# Tuning a minibinder against a phospholipid N-methyltransferase

The binder covers a patch of loops, helical segments and a bit of strand, where leucine, proline and aromatic side chains lie among polar groups. The target is a phospholipid N-methyltransferase from Pseudonocardiaceae, possibly a single domain of it. All effects on binding described here, like the structures behind them, are computed predictions rather than bench measurements.

Target sequence: MVELGPGTGATSAAIEQQLPAGGRHLGVECDPGLAAYLRRSQHRMEVVQGDAAELGQLLAEQGVDKVDVIISGLPWALFPLEQQNQILTQITEVLRPDGVFTSFAYLHALPTARAKQFRASLQARFEEVLITSPVWRNAPPALTYVCRRPITD

Starting binder, 93 residues: DNEIEKLMEKAEKLIEKGKFKEAIKVMMKIIDRLLKKASSGDIQALHSLFDFYRQLKMIKDYYEKGEMDDDEAKEELIATLKGLKIIYNALQN

The binder faces the target mainly with helices 3 and 4. Each design is built on and compared with the reference, meaning the best design so far. Mutations always refer to the binder.

## 1. D51F/E75G

D51 in helix 3 hydrogen-bonds to target Y106. E75 in helix 4 rests against target T112 and hydrogen-bonds to the backbone of A113. The pair is predicted to weaken binding severely, and no reliable binding pose emerges. Neither phenylalanine nor glycine can supply those side-chain hydrogen bonds, so either loss could be responsible.

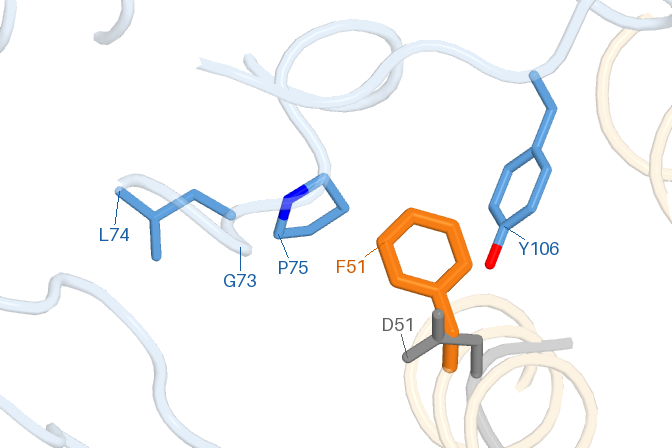
D51F near target G73, L74, P75 and Y106, with the old side chain gray, the new one orange and target residues blue. Here and below, any dashes link polar atoms that lie close in one sampled model; the text counts only contacts that most of the models share.

## 2. Q44V/M58W

Both sit in helix 3: Q44 grazes target T11 and the R137–A139 loop, while M58 nestles against target P75, L78 and F79. In silico, the design underperforms by a wide margin. Its placement is too uncertain to read contacts from, but rigid, bulky tryptophan may not fit where flexible methionine does.

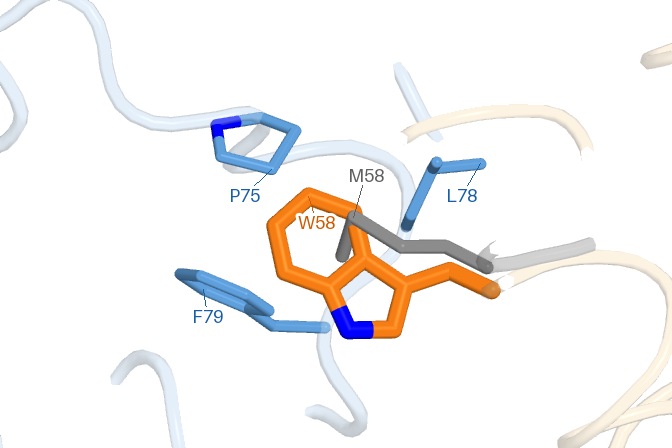
M58W beside target P75, L78 and F79.

## 3. R54A/E75K

R54 in helix 3 skims target G7 and G73, and E75 holds target T112 and A113. Predicted binding is much weaker, again without a dependable pose. Lysine cannot accept a hydrogen bond from a backbone NH as glutamate can, a plausible cause, though trimming R54 may contribute.

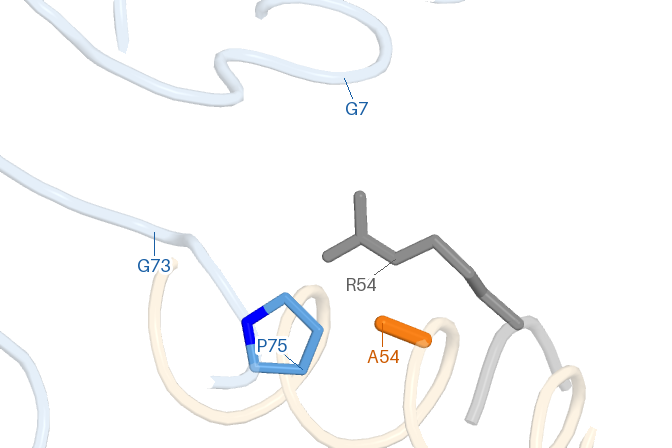
R54A with target G7, G73 and P75.

## 4. H47G/K60R

In helix 3, H47 leans on target A10, while K60 makes no lasting target contact. This design outperforms the start in silico and becomes the reference.

G47 only brushes target T8 and A10, and R60 stays unengaged. The gains appear nearby: binder D42 hydrogen-bonds to target N138, binder A45 settles against that same asparagine, and binder I43 meets target A10. Removing the histidine ring may let this end of the helix seat better, although the two mutations are not tested separately.

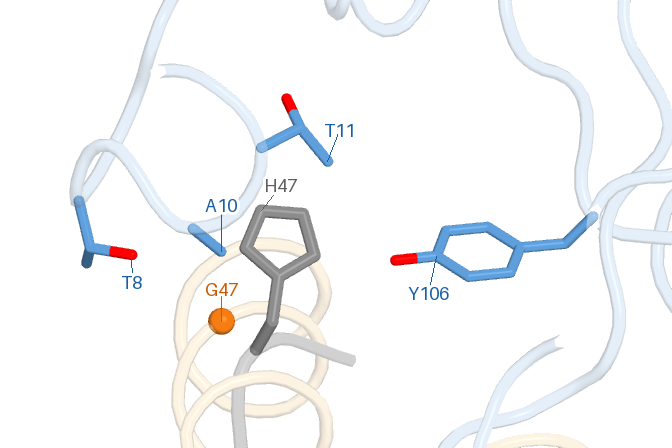
H47G among target T8, A10, T11 and Y106.

## 5. M58P/M68L

M58 covers target P75, L78 and F79, and M68, in the loop after helix 3, touches target R114. The mutations are predicted to weaken binding greatly.

L68 still meets R114, but P58 keeps only a glancing contact with L78. Binder D42 and A45 release target N138, despite new contacts from binder Q44 and S48. Proline probably both uncovers the hydrophobic patch and distorts the helix.

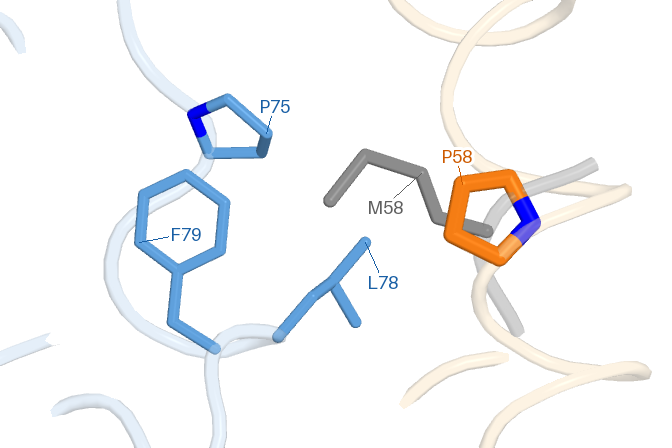
M58P facing target P75, L78 and F79.

## 6. I31V/Q55D/E76Q

I31 in helix 2 has no persistent target contact. Q55 in helix 3 and E76 in helix 4 both touch target L78, and E76 also packs against and hydrogen-bonds to target T112. The combination is predicted to strengthen binding and is carried forward as the reference.

V31 remains out of contact and D55 stays on L78. Q76 keeps its packing but now hydrogen-bonds to the backbone of target A77, plausibly because an amide can donate to a carbonyl. Binder S48, D51 and R54 gain packing on target P140, Y106 and P75, respectively. Meanwhile, binder S48 and F52 lose contacts with Y106, and binder A79 loses its backbone hydrogen bond to target H108. No single mutation can claim the gain.

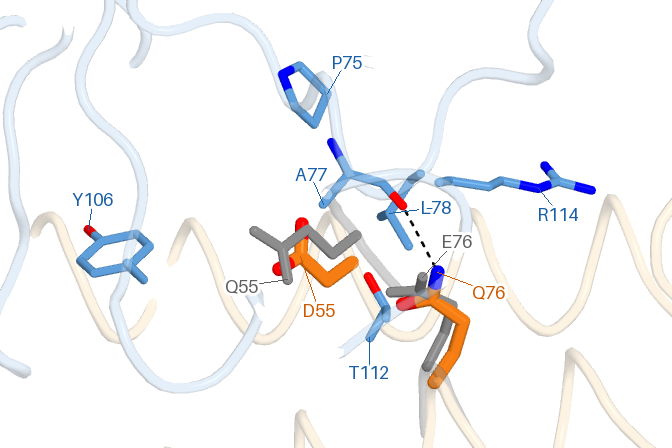
E76Q and Q55D with target residues including A77, L78 and T112.

## 7. S40P/I87V

S40 lies in a loop with no regular target contact, and I87 in helix 4 sits against target P140. Predicted binding is essentially unchanged, so design 6 stays the reference. P40 is likewise uninvolved and V87 still reaches P140, suggesting that a slightly smaller hydrophobic residue suffices.

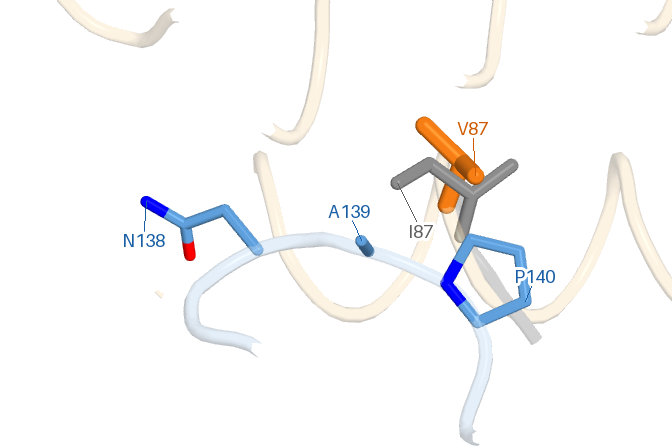
I87V next to target N138, A139 and P140.

## 8. D42E/E75R

Loop residue D42 hydrogen-bonds to target N138, while E75 engages target T112 and the A113 backbone. The design heavily underperforms the reference in silico.

Both replacements merely graze those partners. Binder E72 also loses its salt bridge to target R114, though binder S48 regains its hydrogen bond to target Y106. Glutamate may be too long at 42, and arginine cannot replace the acceptor at 75.

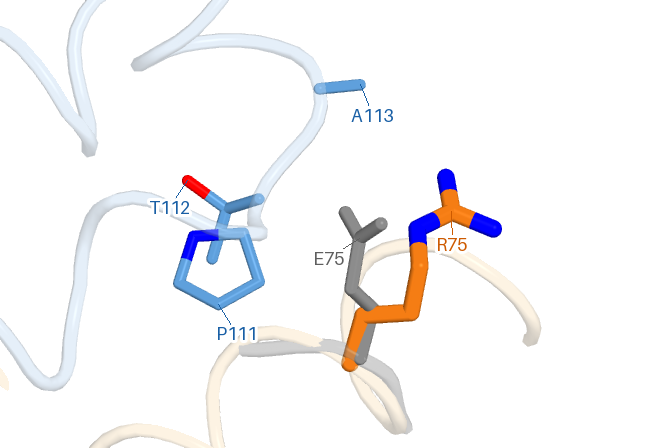
E75R alongside target P111, T112 and A113.

## 9. E67L/A90H/L91K

Loop residue E67 hydrogen-bonds through its backbone to target R114. Near the end of helix 4, A90 lightly touches target N138 and L91 packs against it. Modelled binding holds about level, and the mutations are not kept.

L67 preserves the backbone bond, which needs no particular side chain. H90 picks up target A139, while K91 and binder A45 come away from N138, so gains and losses may cancel.

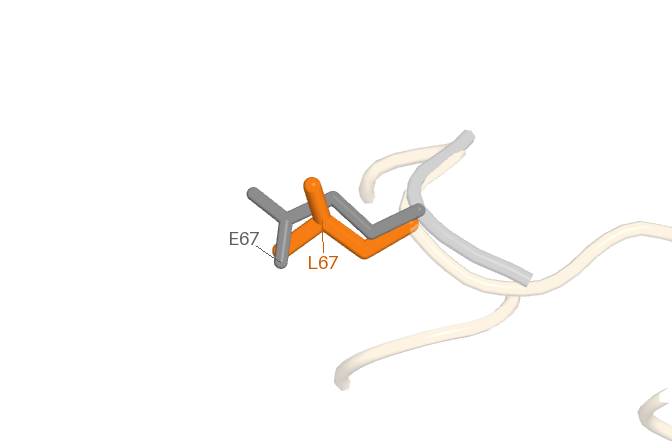
E67L, with no target residue close enough to be drawn.

## 10. F52Y/E75D/A79S

F52 in helix 3 lies against target H108 and P140, and E75 holds target T112 and A113. A79 in helix 4 just reaches target H108, A109 and T112. Together the mutations are predicted to weaken binding.

Y52 adds packing on target Y106 as binder D51 loses it, and both Y52 and S79 hydrogen-bond to H108. D75, however, loses the A113 bond and hardly meets T112. Aspartate seems too short, and the added hydrogen bonds apparently do not compensate.

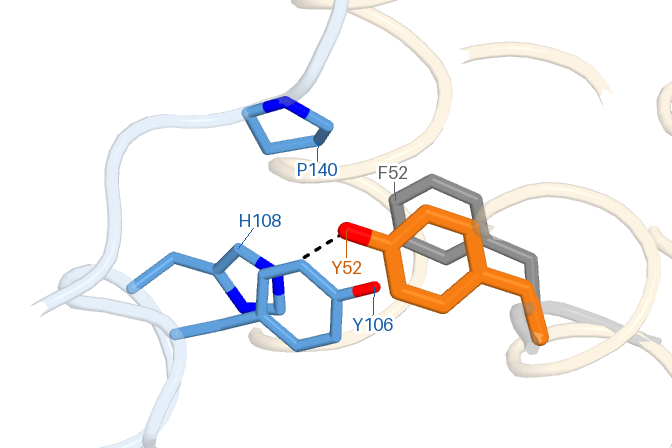
F52Y with target Y106, H108 and P140.

## 11. F52I/E67R/Q76M

F52 contacts target H108 and P140, the E67 backbone bonds to target R114, and Q76 bonds to target A77 while touching L78 and T112. A large drop in predicted binding follows.

R67 retains its backbone bond, but I52 loses steady contact, and M76 packs without hydrogen bonding. Binder D42 and A45 also let go of target N138. The missing aromatic ring and amide are the likeliest causes.

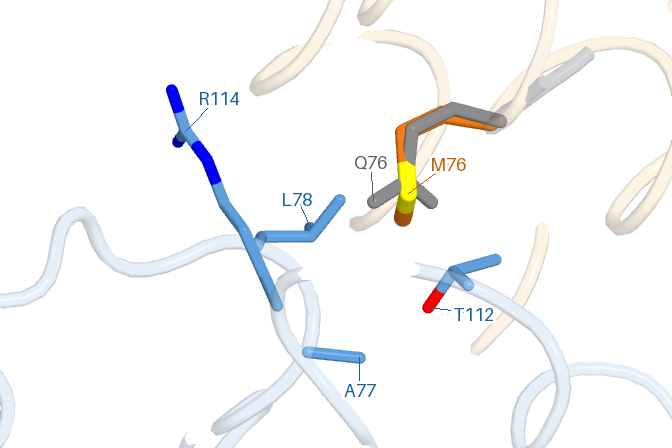
Q76M amid target A77, L78, T112 and R114.

## 12. A45G/M68L/E75M

A45 in helix 3 rests on target N138, M68 now only brushes target R114, and E75 grips target T112 and A113. In silico, this design falls far below the reference.

L68 packs against R114, but G45 disengages, M75 scarcely reaches T112, and binder Q44 loses a hydrogen bond to the target A10 backbone. Methionine offers length without a carboxylate, which suggests reach alone is insufficient, though glycine may also loosen helix 3.

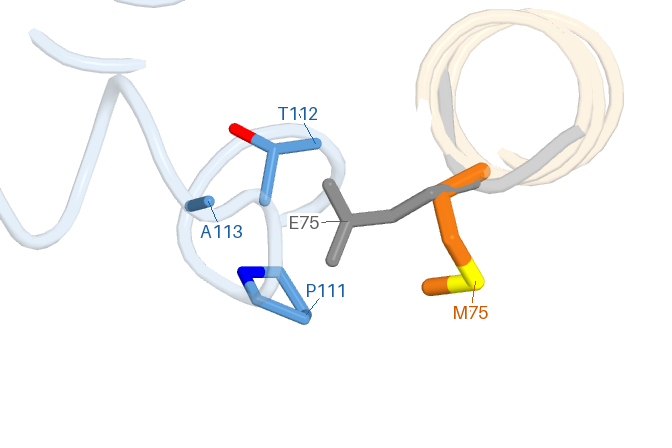
E75M near target P111, T112 and A113.

## 13. E75V/Q76N

These helix 4 neighbours hydrogen-bond to the target backbone, E75 at A113 and Q76 at A77. Replacing both is predicted to weaken binding sharply. V75 still touches target T112 but has no polar tip, and N76 makes only faint contact with target A77, L78 and T112. Asparagine keeps the amide yet is probably a carbon too short.

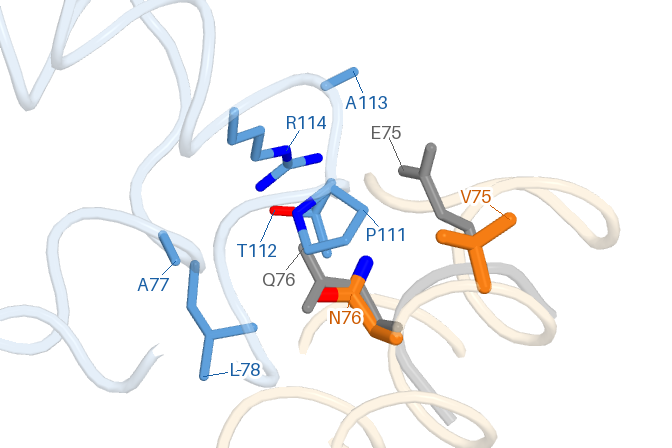
Q76N and E75V with target residues including A77, L78, T112 and A113.

## 14. D51N/A79E

D51 both packs against and hydrogen-bonds to target Y106, and A79 sits lightly by target H108, A109 and T112. The pair underperforms badly in silico.

N51 keeps the hydrogen bond without the packing, E79 presses against target P111 and T112, and binder A45 leaves target N138. These contacts do not readily explain so large a drop, though placing another carboxylate near binder E75 could be costly.

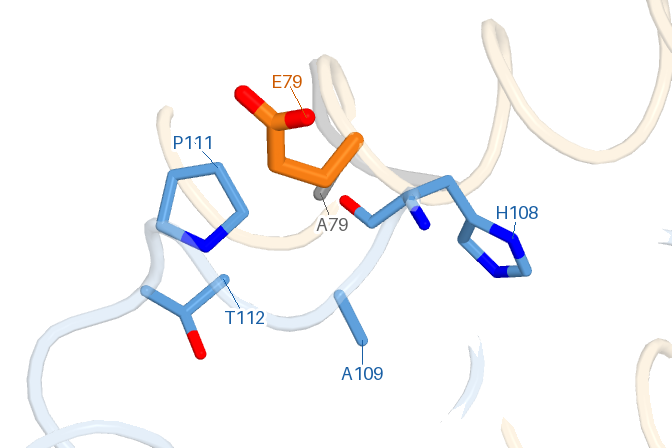
A79E beside target H108, A109, P111 and T112.

## 15. Q44A/F50E/M58V

Along helix 3, Q44 bonds to the target A10 backbone, F50 lies on target T8, and M58 spans target P75, L78 and F79. Binding is predicted to weaken.

A44 shifts to target W136, E50 adds a hydrogen bond to T8, and binder S48 and F52 regain target Y106. V58 reaches only L78. Thinner hydrophobic coverage and the lost backbone bond may outweigh the additions.

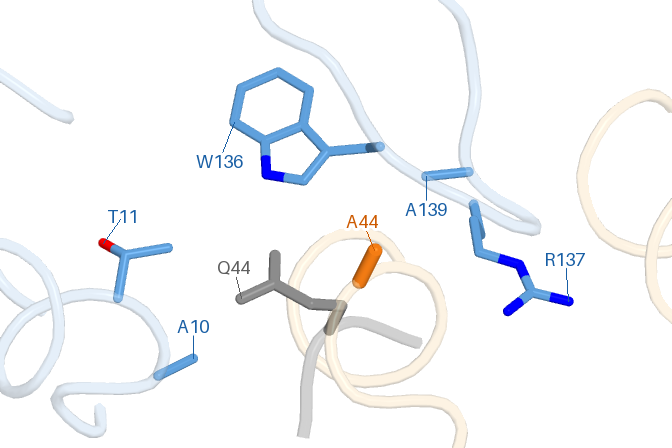
Q44A with target A10, T11, W136, R137 and A139.

## 16. A45P/Q76E/A79L

A45 touches target N138, Q76 bonds to the target A77 backbone, and A79 skims target H108, A109 and T112. The result underperforms the reference in silico.

L79 packs more fully against those neighbours, but E76 retains only target L78, and P45 just grazes target A139. Binder D42 and Q44 lose their hydrogen bonds, although binder S48 gains one to the A139 backbone. Proline may disturb the start of helix 3, and glutamate lacks glutamine's donor.

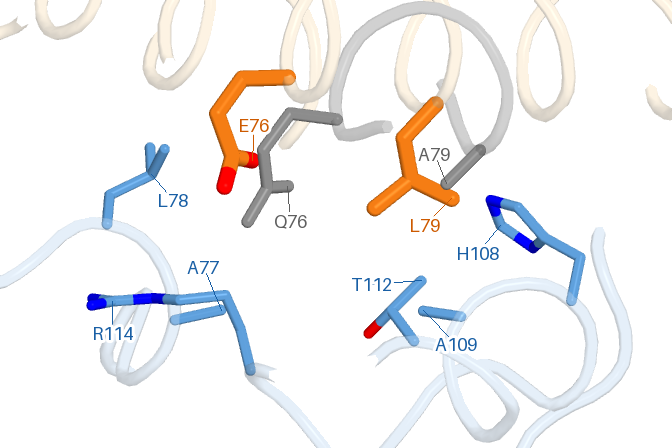
Q76E and A79L with target residues including A77, L78, H108 and T112.

## 17. D42M/Y62L/G83N

D42 bonds to target N138, Y62 in helix 3 covers target L78 and P80, and G83 in helix 4 lies at the edge of contact with target H108 and P140. This set is predicted to weaken binding substantially.

M42 disengages, and L62 only brushes target L78 and R114. N83 packs against H108 and P140, while binder F52 trades H108 for target Y106. Asparagine may be crowding that phenylalanine, on top of the losses at 42 and 62.

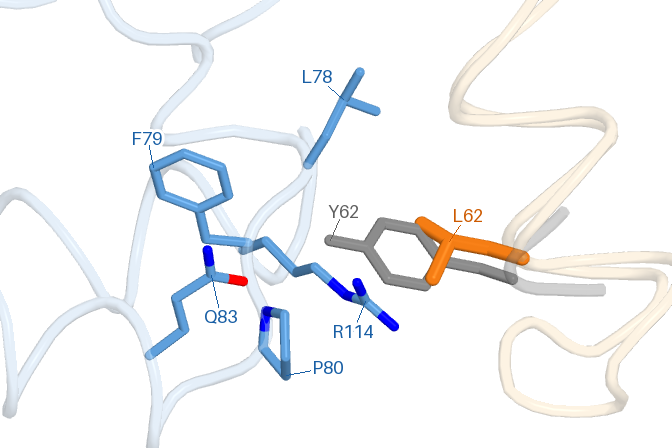
Y62L near target L78, F79, P80, Q83 and R114.

## What this target wants from a binder

The best design overall is design 6, which carries I31V/H47G/Q55D/K60R/E76Q and far outperforms the start in silico.

Final binder: DNEIEKLMEKAEKLIEKGKFKEAIKVMMKIVDRLLKKASSGDIQALGSLFDFYRDLKMIRDYYEKGEMDDDEAKEQLIATLKGLKIIYNALQN

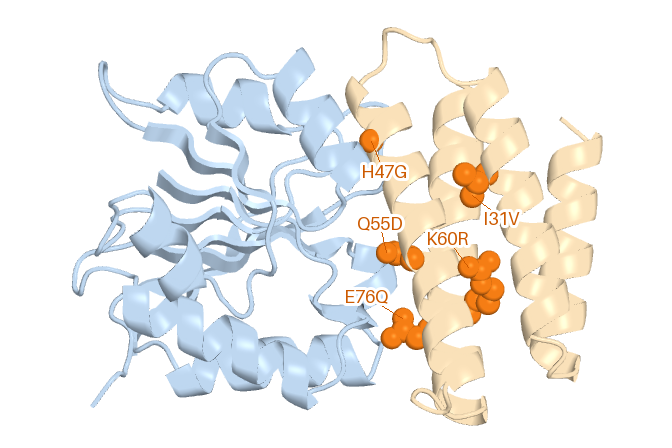
The final complex, with the target pale blue, the binder pale orange and side chains that differ from the start as orange spheres.

The predictions favor broad hydrophobic coverage around target L78, supplied by binder M58, I59 and Y62, and an aromatic residue at binder 52 against target H108 and P140. Around these, they favor polar side chains of the proper reach: glutamate at 75 for the target A113 backbone, glutamine at 76 for the A77 backbone, and aspartates at 42 and 51 for target N138 and Y106. Binder E72 adds a salt bridge to target R114. Small residues appear to suit binder positions 45, 47, 79 and 83, while 40, 67, 87, 90 and 91 tolerate some change.

Because mutations always come in groups, these preferences are inferences. The most consistent warning concerns binder E75, since every design that replaces it underperforms in silico. The predictions also argue against proline in helix 3, bulkier or shorter residues at 58, and giving up hydrogen bonds to the target backbone for extra contacts elsewhere.